The target is a GIY-YIG nuclease family protein from Halocatena marina.

Target sequence: MEIKLPSDPTYRETARLLTESVEAEETYLYLLECERPNETVQTMIQRAESHSYYNTAPSWMEIALRAHHLVYVGQTENPIGRITTHAQGTDDAALFTRLFPPHAVRQLKRCDSRDDALRREALLRQRLNEAIEKLFAYSDLEGDENWFTTIDDSDTAGVVG

Starting minibinder sequence: MTRRERAVRFLMRFLYGVFKELIKNGQVTVEQVKKFFKEKGYTKNYPDHSKELIKALEEVEKQ

A model of the two together, with the target as the first chain:
Amino acid sequence: MEIKLPSDPTYRETARLLTESVEAEETYLYLLECERPNETVQTMIQRAESHSYYNTAPSWMEIALRAHHLVYVGQTENPIGRITTHAQGTDDAALFTRLFPPHAVRQLKRCDSRDDALRREALLRQRLNEAIEKLFAYSDLEGDENWFTTIDDSDTAGVVG
Amino acid sequence: MTRRERAVRFLMRFLYGVFKELIKNGQVTVEQVKKFFKEKGYTKNYPDHSKELIKALEEVEKQ
């Protein structure tokens, strides 16, 4: 199945989605398109090393730096707040969006549950990486095995920032 | 313009677009937006952008 990046989001539709919550703790899936700064590969790798816990560049860095399109897939109960954090690039943002700042929200969808949002986040990331040549889709769930053990019993998944 | 500065400009467009519609729908007031900006540190981190955005939203509310 071919998946295409949606057009720029309509702000009316975004506002409608955010105001339709009838229940507290709605969870949203979002897709950010991101840009590589105009820096050398070496500078970007050094920057990634300086932000990483072990001062090593992530394994996905080389693929990301070769991509023509960079997207971040995430889920959150607070999309306005979380997207603000990604755009600011503070320590509370993902390393990916600190290195490759967002410039557009391409998708925002309400999910049936937190579990549904996490499943759809992983699936969308996988489908985008498989379907669109020279696109790299990232999510914080990549390689983080803690989310699998905490999803069933934890309230921390989806709370970032 | 750096990519980070571009991301902040994207954020301004996104926040204006969302809050404009919420204000038009009567869901949010400008005073509530100001409080949200202060609570999230947006006013402190981006004072000029915050002022510009609030001013634009005040015009929307008056309509």

All structures and outcomes here are computed predictions, and none has been tested by experiment.

The first mutant changes Tyr42 to Phe in a binder loop. The starting design cannot be placed reliably on the target, so the tyrosine's contacts are unknown. Predicted affinity is higher, and this mutant becomes the parent, the design on which further mutations are made. Phe42 only grazes target Gln88, so losing the hydroxyl may matter more for how the loop settles than for direct contact.

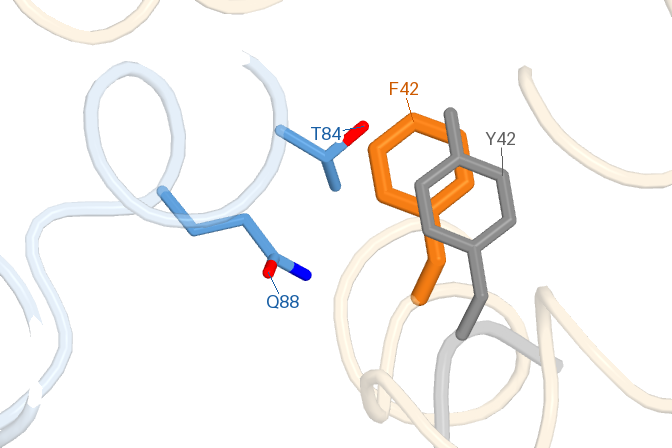
Tyr42 to Phe, with the old side chain gray, the new one orange, and target Thr84 and Gln88 blue. Only one of the repeated predictions is pictured each time, with dashes for its possible hydrogen bonds; the discussion ignores those that don't recur across predictions.

Leu15 to Ala shortens a side chain in the binder's first helix that lightly touches target Ile80 and Thr84. The predicted effect is strongly negative, and the parent stays. The mutant has no dependable pose. Such faint contacts hardly explain the loss; the leucine may instead support the binder's own core.

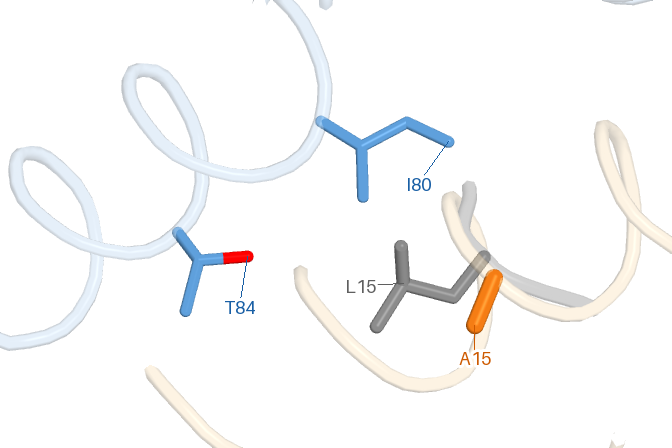
Leu15 to Ala, beside target Ile80 and Thr84.

Glu21 to Arg, in the first helix, comes with Val28 to Ala in the following loop. The glutamate brushes target Tyr11 and Arg12, and the valine brushes target Thr19. The pair is expected to hurt and is dropped. Neither new residue holds a contact, the binder shifts, and its Leu22 leaves target Ala15. A positive charge near target Arg12 is a plausible cause.

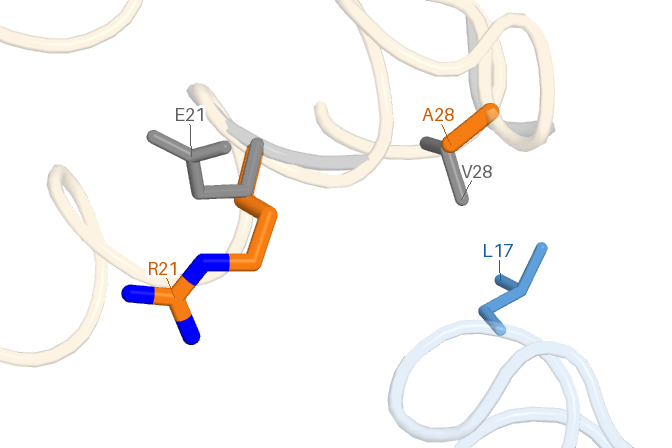
Glu21 to Arg and Val28 to Ala, with target Leu17 and the parent overlaid on the new pose.

Arg4 to Ile and Phe10 to Leu both alter the first helix. Arg4 hydrogen-bonds to the target backbone at Ala87 and Arg98 and rests on target Pro101, while Phe10 nestles among target Ile83, Pro102, His103, Ala104 and Val105. Predicted affinity is much lower, and no reliable pose emerges. Isoleucine cannot make arginine's side-chain hydrogen bonds, and leucine offers less surface than an aromatic ring, so either could be responsible.

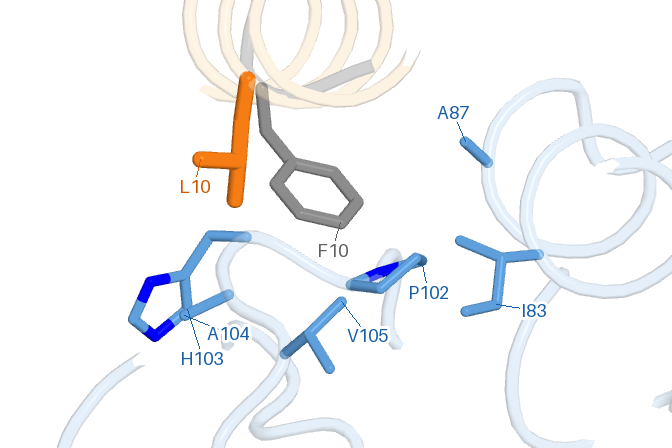
Phe10 to Leu, overlaid on the parent's pose, among target Ile83, Ala87 and Pro102 through Val105.

The next mutant combines Arg4 to Leu with Phe10 to Leu, replacing the same backbone-binding arginine and the same ring beside target Ile83. The predicted effect is again strongly negative. The binder cannot be placed with confidence, suggesting that a differently branched hydrophobic residue at position 4 restores nothing.

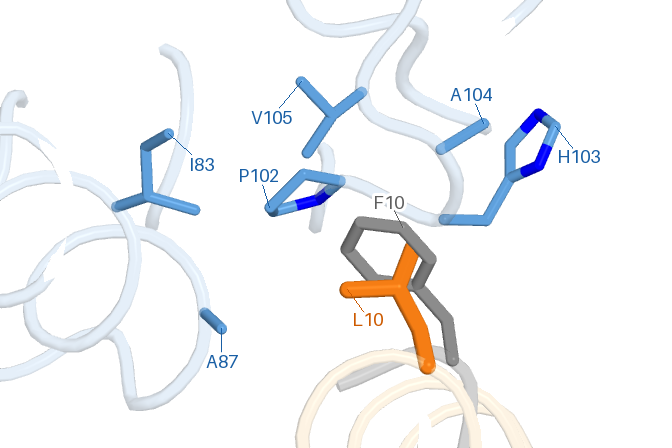
Phe10 to Leu, with target Ile83, Ala87 and Pro102 through Val105.

Arg4 to Leu is now paired with Gln27 to Tyr, at a loop position that lies against target Thr19. Predicted affinity is lower. Tyr27 reaches target Ala15 as well as Thr19, but Leu4 keeps none of the arginine's contacts, which probably outweighs that gain. The drop is milder than when Leu4 accompanies Leu10, hinting that losing Phe10 carries its own cost.

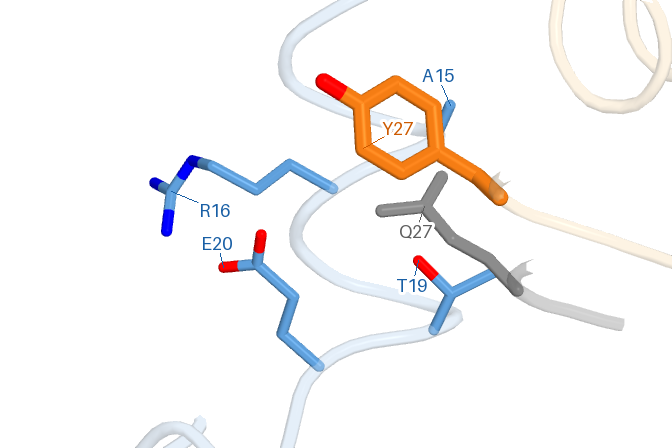
Gln27 to Tyr, near target Ala15, Arg16, Thr19 and Glu20.

Leu11 to Val and Glu21 to Asp shorten two first-helix residues. The leucine sits against target Thr84 and Ala87, and the glutamate skims target Tyr11 and Arg12. Together they are expected to hurt. The pose is too uncertain to assign contacts; shorter reach and the weaker helix preference of both new residues may contribute.

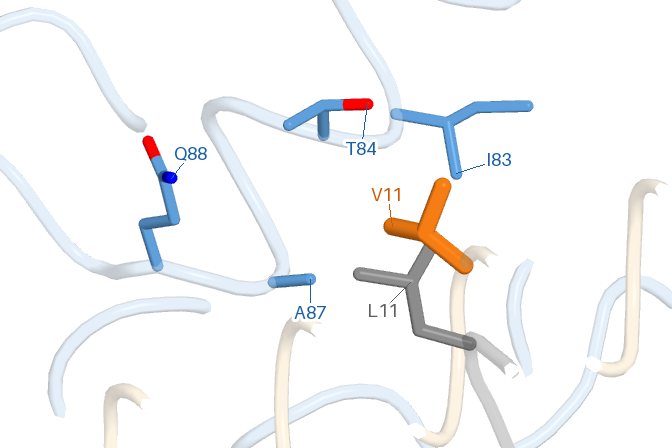
Leu11 to Val, facing target Ile83, Thr84, Ala87 and Gln88.

Arg3 to Tyr, near the start of the first helix, is made with Thr43 to Asp in a loop. Arg3 contacts target Glu35, Pro37 and Pro101 and lies near target Arg47, while Thr43 has no lasting contact. Predicted affinity is much higher, and both mutations enter the parent. Tyr3 keeps the proline contacts and lies against target Arg47, hydrogen-bonding to it. Binder Arg13 also gains a hydrogen bond to target Tyr11. Relief of repulsion between the two arginines is the likely reason, although Asp43, still without a steady contact, could act indirectly.

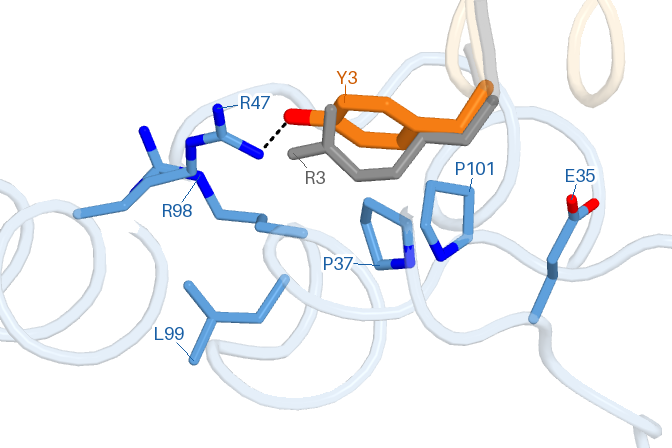
Arg3 to Tyr, with target Glu35, Pro37, Arg47 and Pro101.

Tyr3 to Asp replaces that ring beside target Arg47, and Leu11 to Met changes the residue over target Thr84 and Ala87. The predicted effect is neutral, so the parent is retained. Asp3 forms a salt bridge with target Arg47 and Met11 extends to target Gln88, while binder Arg13 lets go of target Tyr11. An acid appears to be another workable partner for the target arginine.

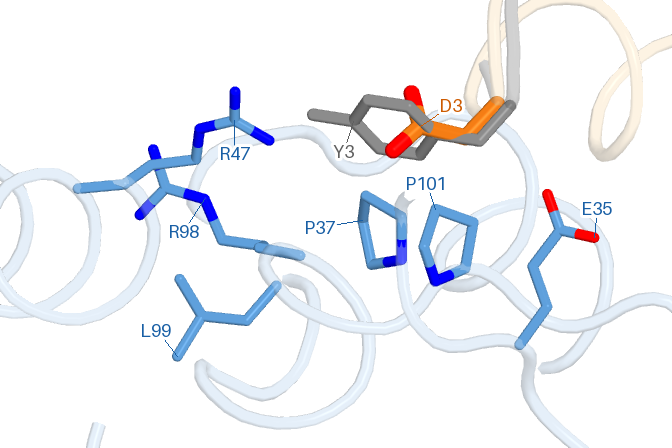
Tyr3 to Asp, with target Glu35, Pro37, Arg47 and Pro101.

Phe42 to Met is tried with His49 to Lys. In this parent Phe42 leans on target Thr84, and His49, in the third helix, makes no stable target contact. The pair is expected to help and is carried forward. Met42 only brushes target Thr84 and Gln88, and Lys49 finds no partner. However, binder Lys40 gains a hydrogen bond to the backbone of target Gly81, and binder Leu22 returns to target Ala15. A flexible methionine may let the second helix settle closer, but its share cannot be separated from the lysine's.

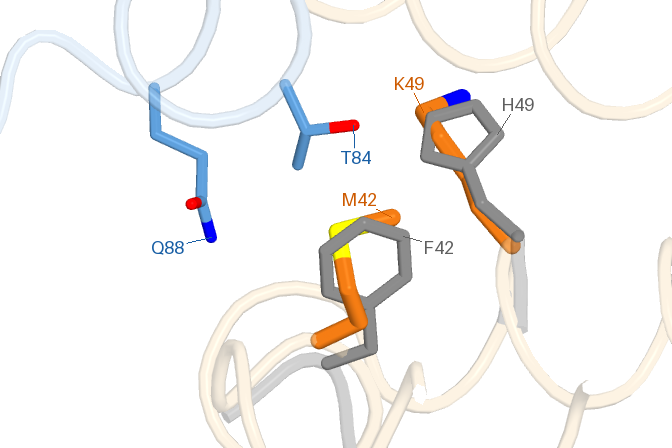
Phe42 to Met and His49 to Lys, with target Thr84 and Gln88.

Tyr3 to Ser and Phe14 to Thr exchange two first-helix rings for small polar groups. Tyr3 touches target Pro37, Pro101 and Arg47, and Phe14 covers target Ile83 and Val105. Predicted affinity is about the same, and neither is kept. Ser3 hydrogen-bonds to target Glu35, and the new threonine meets the target's own Thr14. Rearranged backbone hydrogen bonds from binder Arg4 may help offset the lost ring surface.

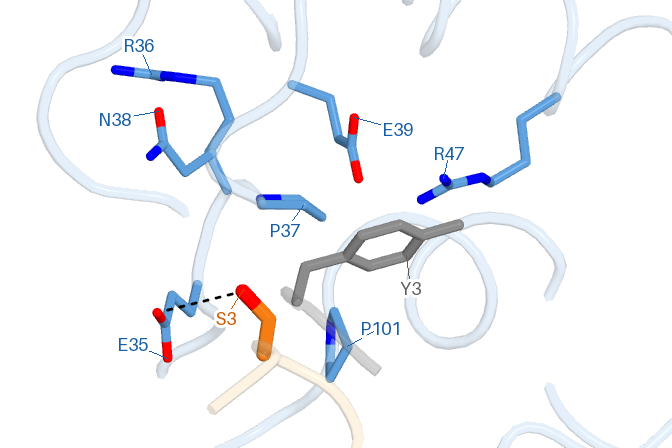
Tyr3 to Ser, with target Glu35 through Glu39, Arg47 and Pro101.

Gly17 to Ile adds a side chain where the first helix just reaches target Tyr11, and Met42 to Leu alters the light contact with target Thr84 and Gln88. No real change in affinity is predicted, and the parent stands. Both new residues sit more firmly against those neighbors, but binder Val18 loses target Thr14 and binder Glu21 loses its packing against target Arg12. The gains and losses seem to cancel.

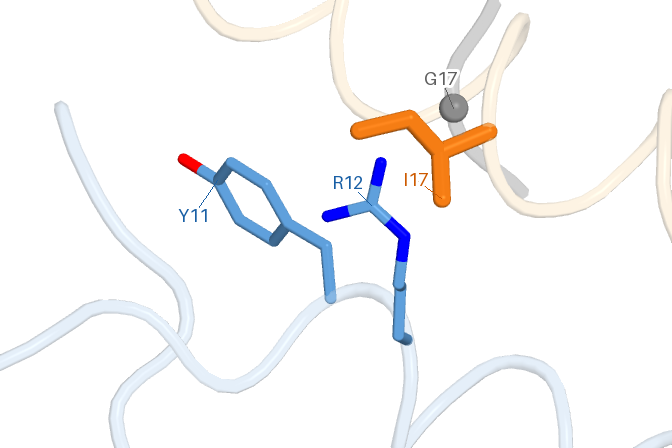
Gly17 to Ile, beside target Tyr11 and Arg12.

Phe10 to Ile comes with Leu22 to Ile, further along the same helix. Phe10 fills the space between target Ile83, Ala87 and the stretch from Pro102 to Val105, while Leu22 rests on target Ala15. This mutant is expected to hurt badly. Ile10 retains only target His103, Ile22 moves to target Thr19, and binder Tyr3 loses its hydrogen bond to target Arg47. A short, branched side chain probably cannot span the gap between the target's helix and strand.

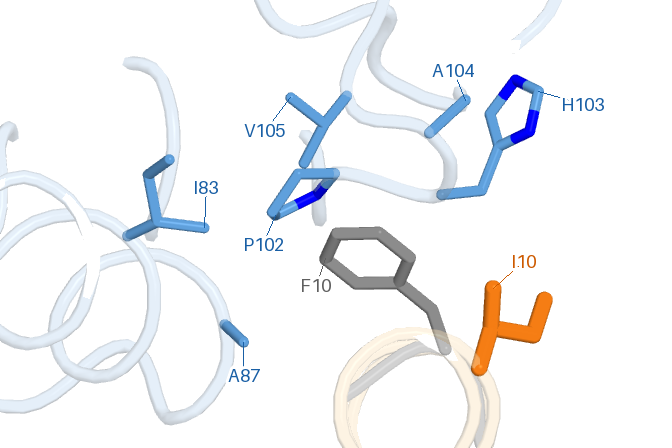
Phe10 to Ile, among target Ile83, Ala87 and Pro102 through Val105.

Val18 to Phe enlarges a first-helix residue lodged against target Tyr11, Thr14 and Ile80. With it, Phe36 to Ser shrinks a second-helix residue lying over target Ile80, Gly81 and Thr84. Predicted affinity is far lower, and there is no trustworthy pose. Crowding at position 18, lost hydrophobic packing at position 36, or both could account for it.

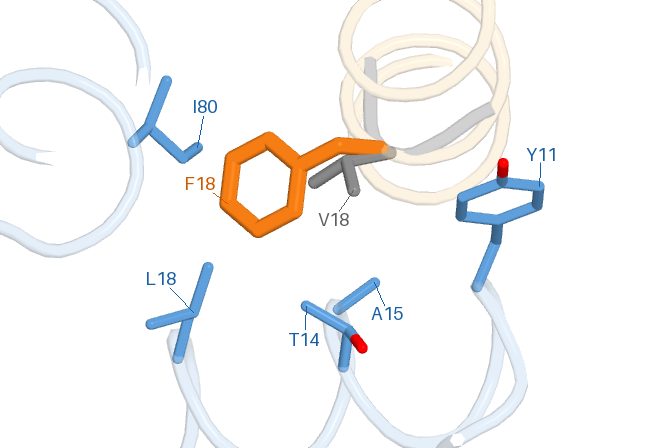
Val18 to Phe, overlaid on the parent's pose, with target Tyr11, Thr14, Ala15, Leu18 and Ile80.

Phe10 to Leu returns, this time with Glu21 to Asp. The ring bridges the target's helix and strand, and Glu21 now lies against target Tyr11 and forms a salt bridge with target Arg12. The predicted effect is negative and large. Leu10 reaches only target His103, and Asp21 makes glancing contacts without the salt bridge. Both keep the general chemistry of the old residues, which suggests that size and reach matter here.

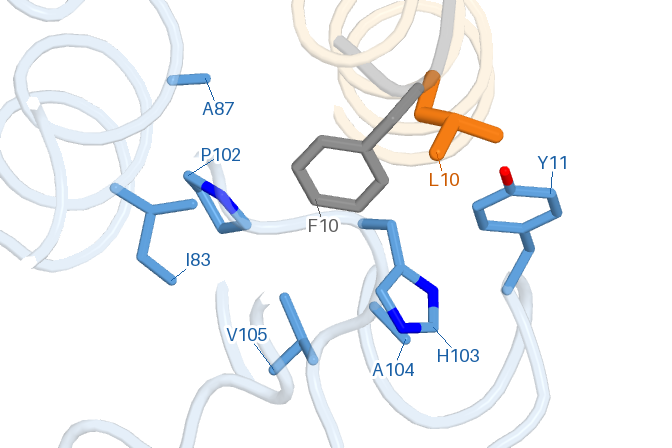
Phe10 to Leu, with target Tyr11, Ile83, Ala87 and Pro102 through Val105.

Arg6 to Lys and Arg13 to Lys swap basic residues along the first helix. Arg6 forms a salt bridge with target Glu35, and Arg13 only skims target Tyr11 and His103. Predicted affinity is essentially unchanged, and the parent keeps its arginines. Lys6 preserves the salt bridge and Lys13 still grazes target Tyr11, so either positive group seems to serve.

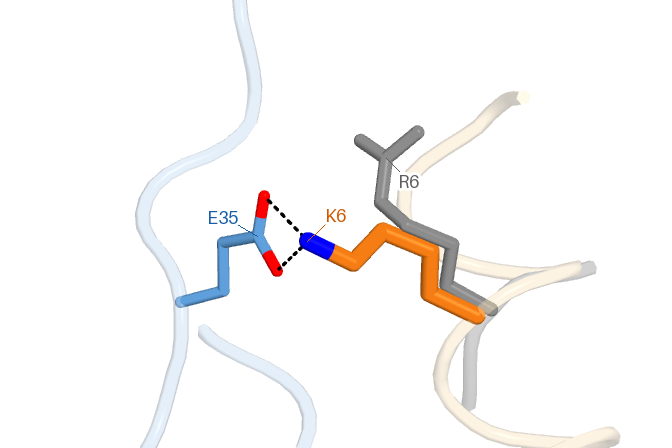
Arg6 to Lys, opposite target Glu35.

Leu22 to Pro changes the contact with target Ala15, and Phe36 to Tyr adds a hydroxyl to the ring over target Ile80, Gly81 and Thr84. The combination is expected to hurt severely. Pro22 scarcely reaches the alanine, while Tyr36 meets target Leu18 and hydrogen-bonds to target Thr84. Binder Phe19, Glu21 and Gln27 all lose packing contacts. That pattern fits proline distorting the first helix, though the tyrosine may contribute.

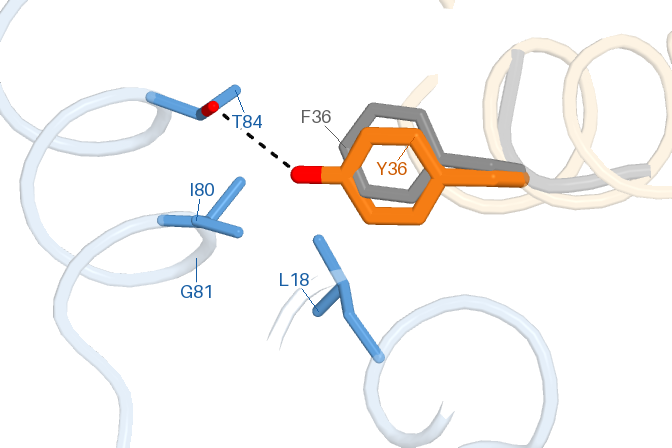
Phe36 to Tyr, with target Leu18, Ile80, Gly81 and Thr84 and the parent overlaid on the new pose.

Arg6 to Val replaces the partner of target Glu35, while Phe10 to Leu again replaces the ring between target Ile83 and Val105. Predicted affinity is much lower. The binder shifts, Val6 has no steady contact, and Leu10 holds only target His103. The missing salt bridge may add to the damage, but every mutant lacking Phe10 has fared very poorly whatever its second mutation, making the ring the stronger suspect.

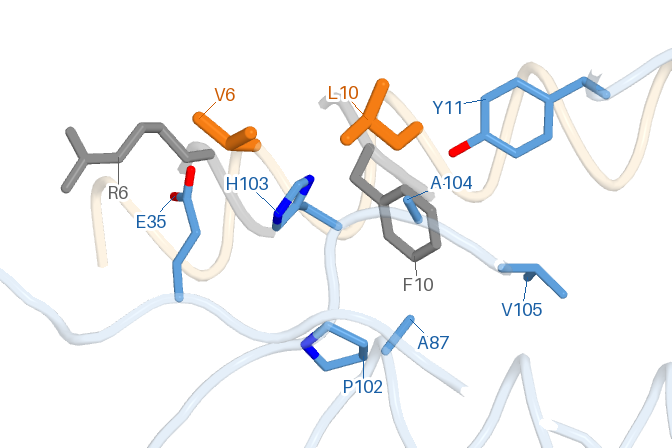
Phe10 to Leu and Arg6 to Val, with target Tyr11, Glu35, Ala87 and Pro102 through Val105.

Tyr3 to Thr is combined with Phe36 to Arg. The tyrosine hydrogen-bonds to target Arg47 and touches target Pro37 and Pro101, and the phenylalanine covers target Ile80, Gly81 and Thr84. The predicted effect is roughly neutral, leaving the parent in place. In a shifted pose, Thr3 contacts target Glu35 and both prolines, and Arg36 merely brushes target Ser154. New backbone hydrogen bonds from binder Arg4 may compensate, but the contacts do not fully explain why losing Phe36 is tolerated.

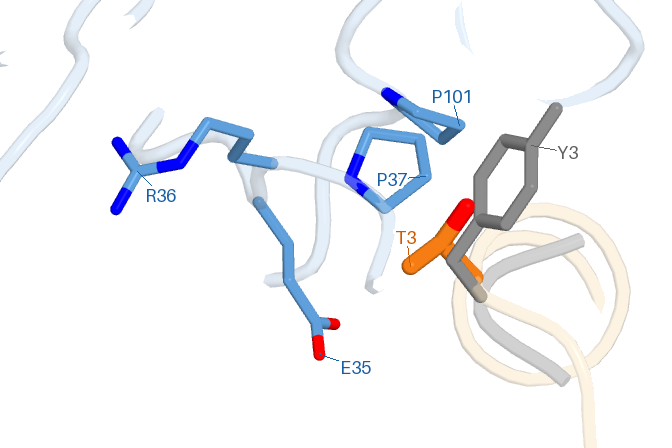
Tyr3 to Thr, with target Glu35, Arg36, Pro37 and Pro101 and the parent overlaid on the new pose.

The best design carries Arg3 to Tyr, Tyr42 to Met (by way of Phe), Thr43 to Asp and His49 to Lys. Its predicted affinity is much higher than that of the start, and its interface is modelled with confidence.

Final sequence: MTYRERAVRFLMRFLYGVFKELIKNGQVTVEQVKKFFKEKGMDKNYPDKSKELIKALEEVEKQ

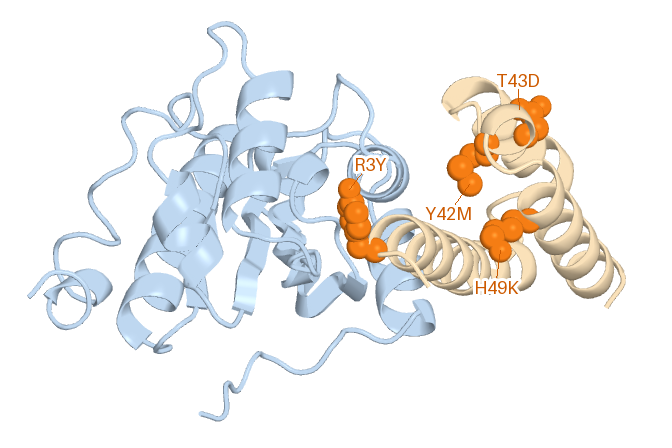
The final complex, with the target pale blue, the binder pale orange, and side chains that differ from the start as orange spheres.

The predictions favor a binder whose first helix presents a hydrophobic face centered on Phe10, with the ring reaching from target Ile83 and Ala87 across to target Pro102 through Val105. Binder Leu11, Val18, Phe19 and Leu22 extend that face toward target Thr84, Ile80 and Ala15, and Leu15 appears to need its bulk despite little target contact. From the second helix, Phe36 and Lys40 cover the area around target Gly81 and Thr84, the lysine adding hydrogen bonds. The rings at binder positions 14 and 36 look negotiable, since each is replaced in one double mutant without predicted loss. At position 42, the nonpolar Phe, Met and Leu all appear acceptable.

Around this face, the predictions favor polar residues matched to their neighbors: binder Arg4 to donate hydrogen bonds to the target backbone near Ala87, Arg or Lys at position 6 opposite target Glu35, and Glu21 to reach target Arg12. Position 3, near target Arg47, accepts Tyr, Asp, Ser or Thr. They argue against a positive charge at position 3 or 21, Leu or Ile at position 4 or 10, and Ala at position 15, and more tentatively against a large ring at position 18 or proline at position 22. Most of these preferences are inferred from paired mutations, so the contribution of each single residue remains uncertain.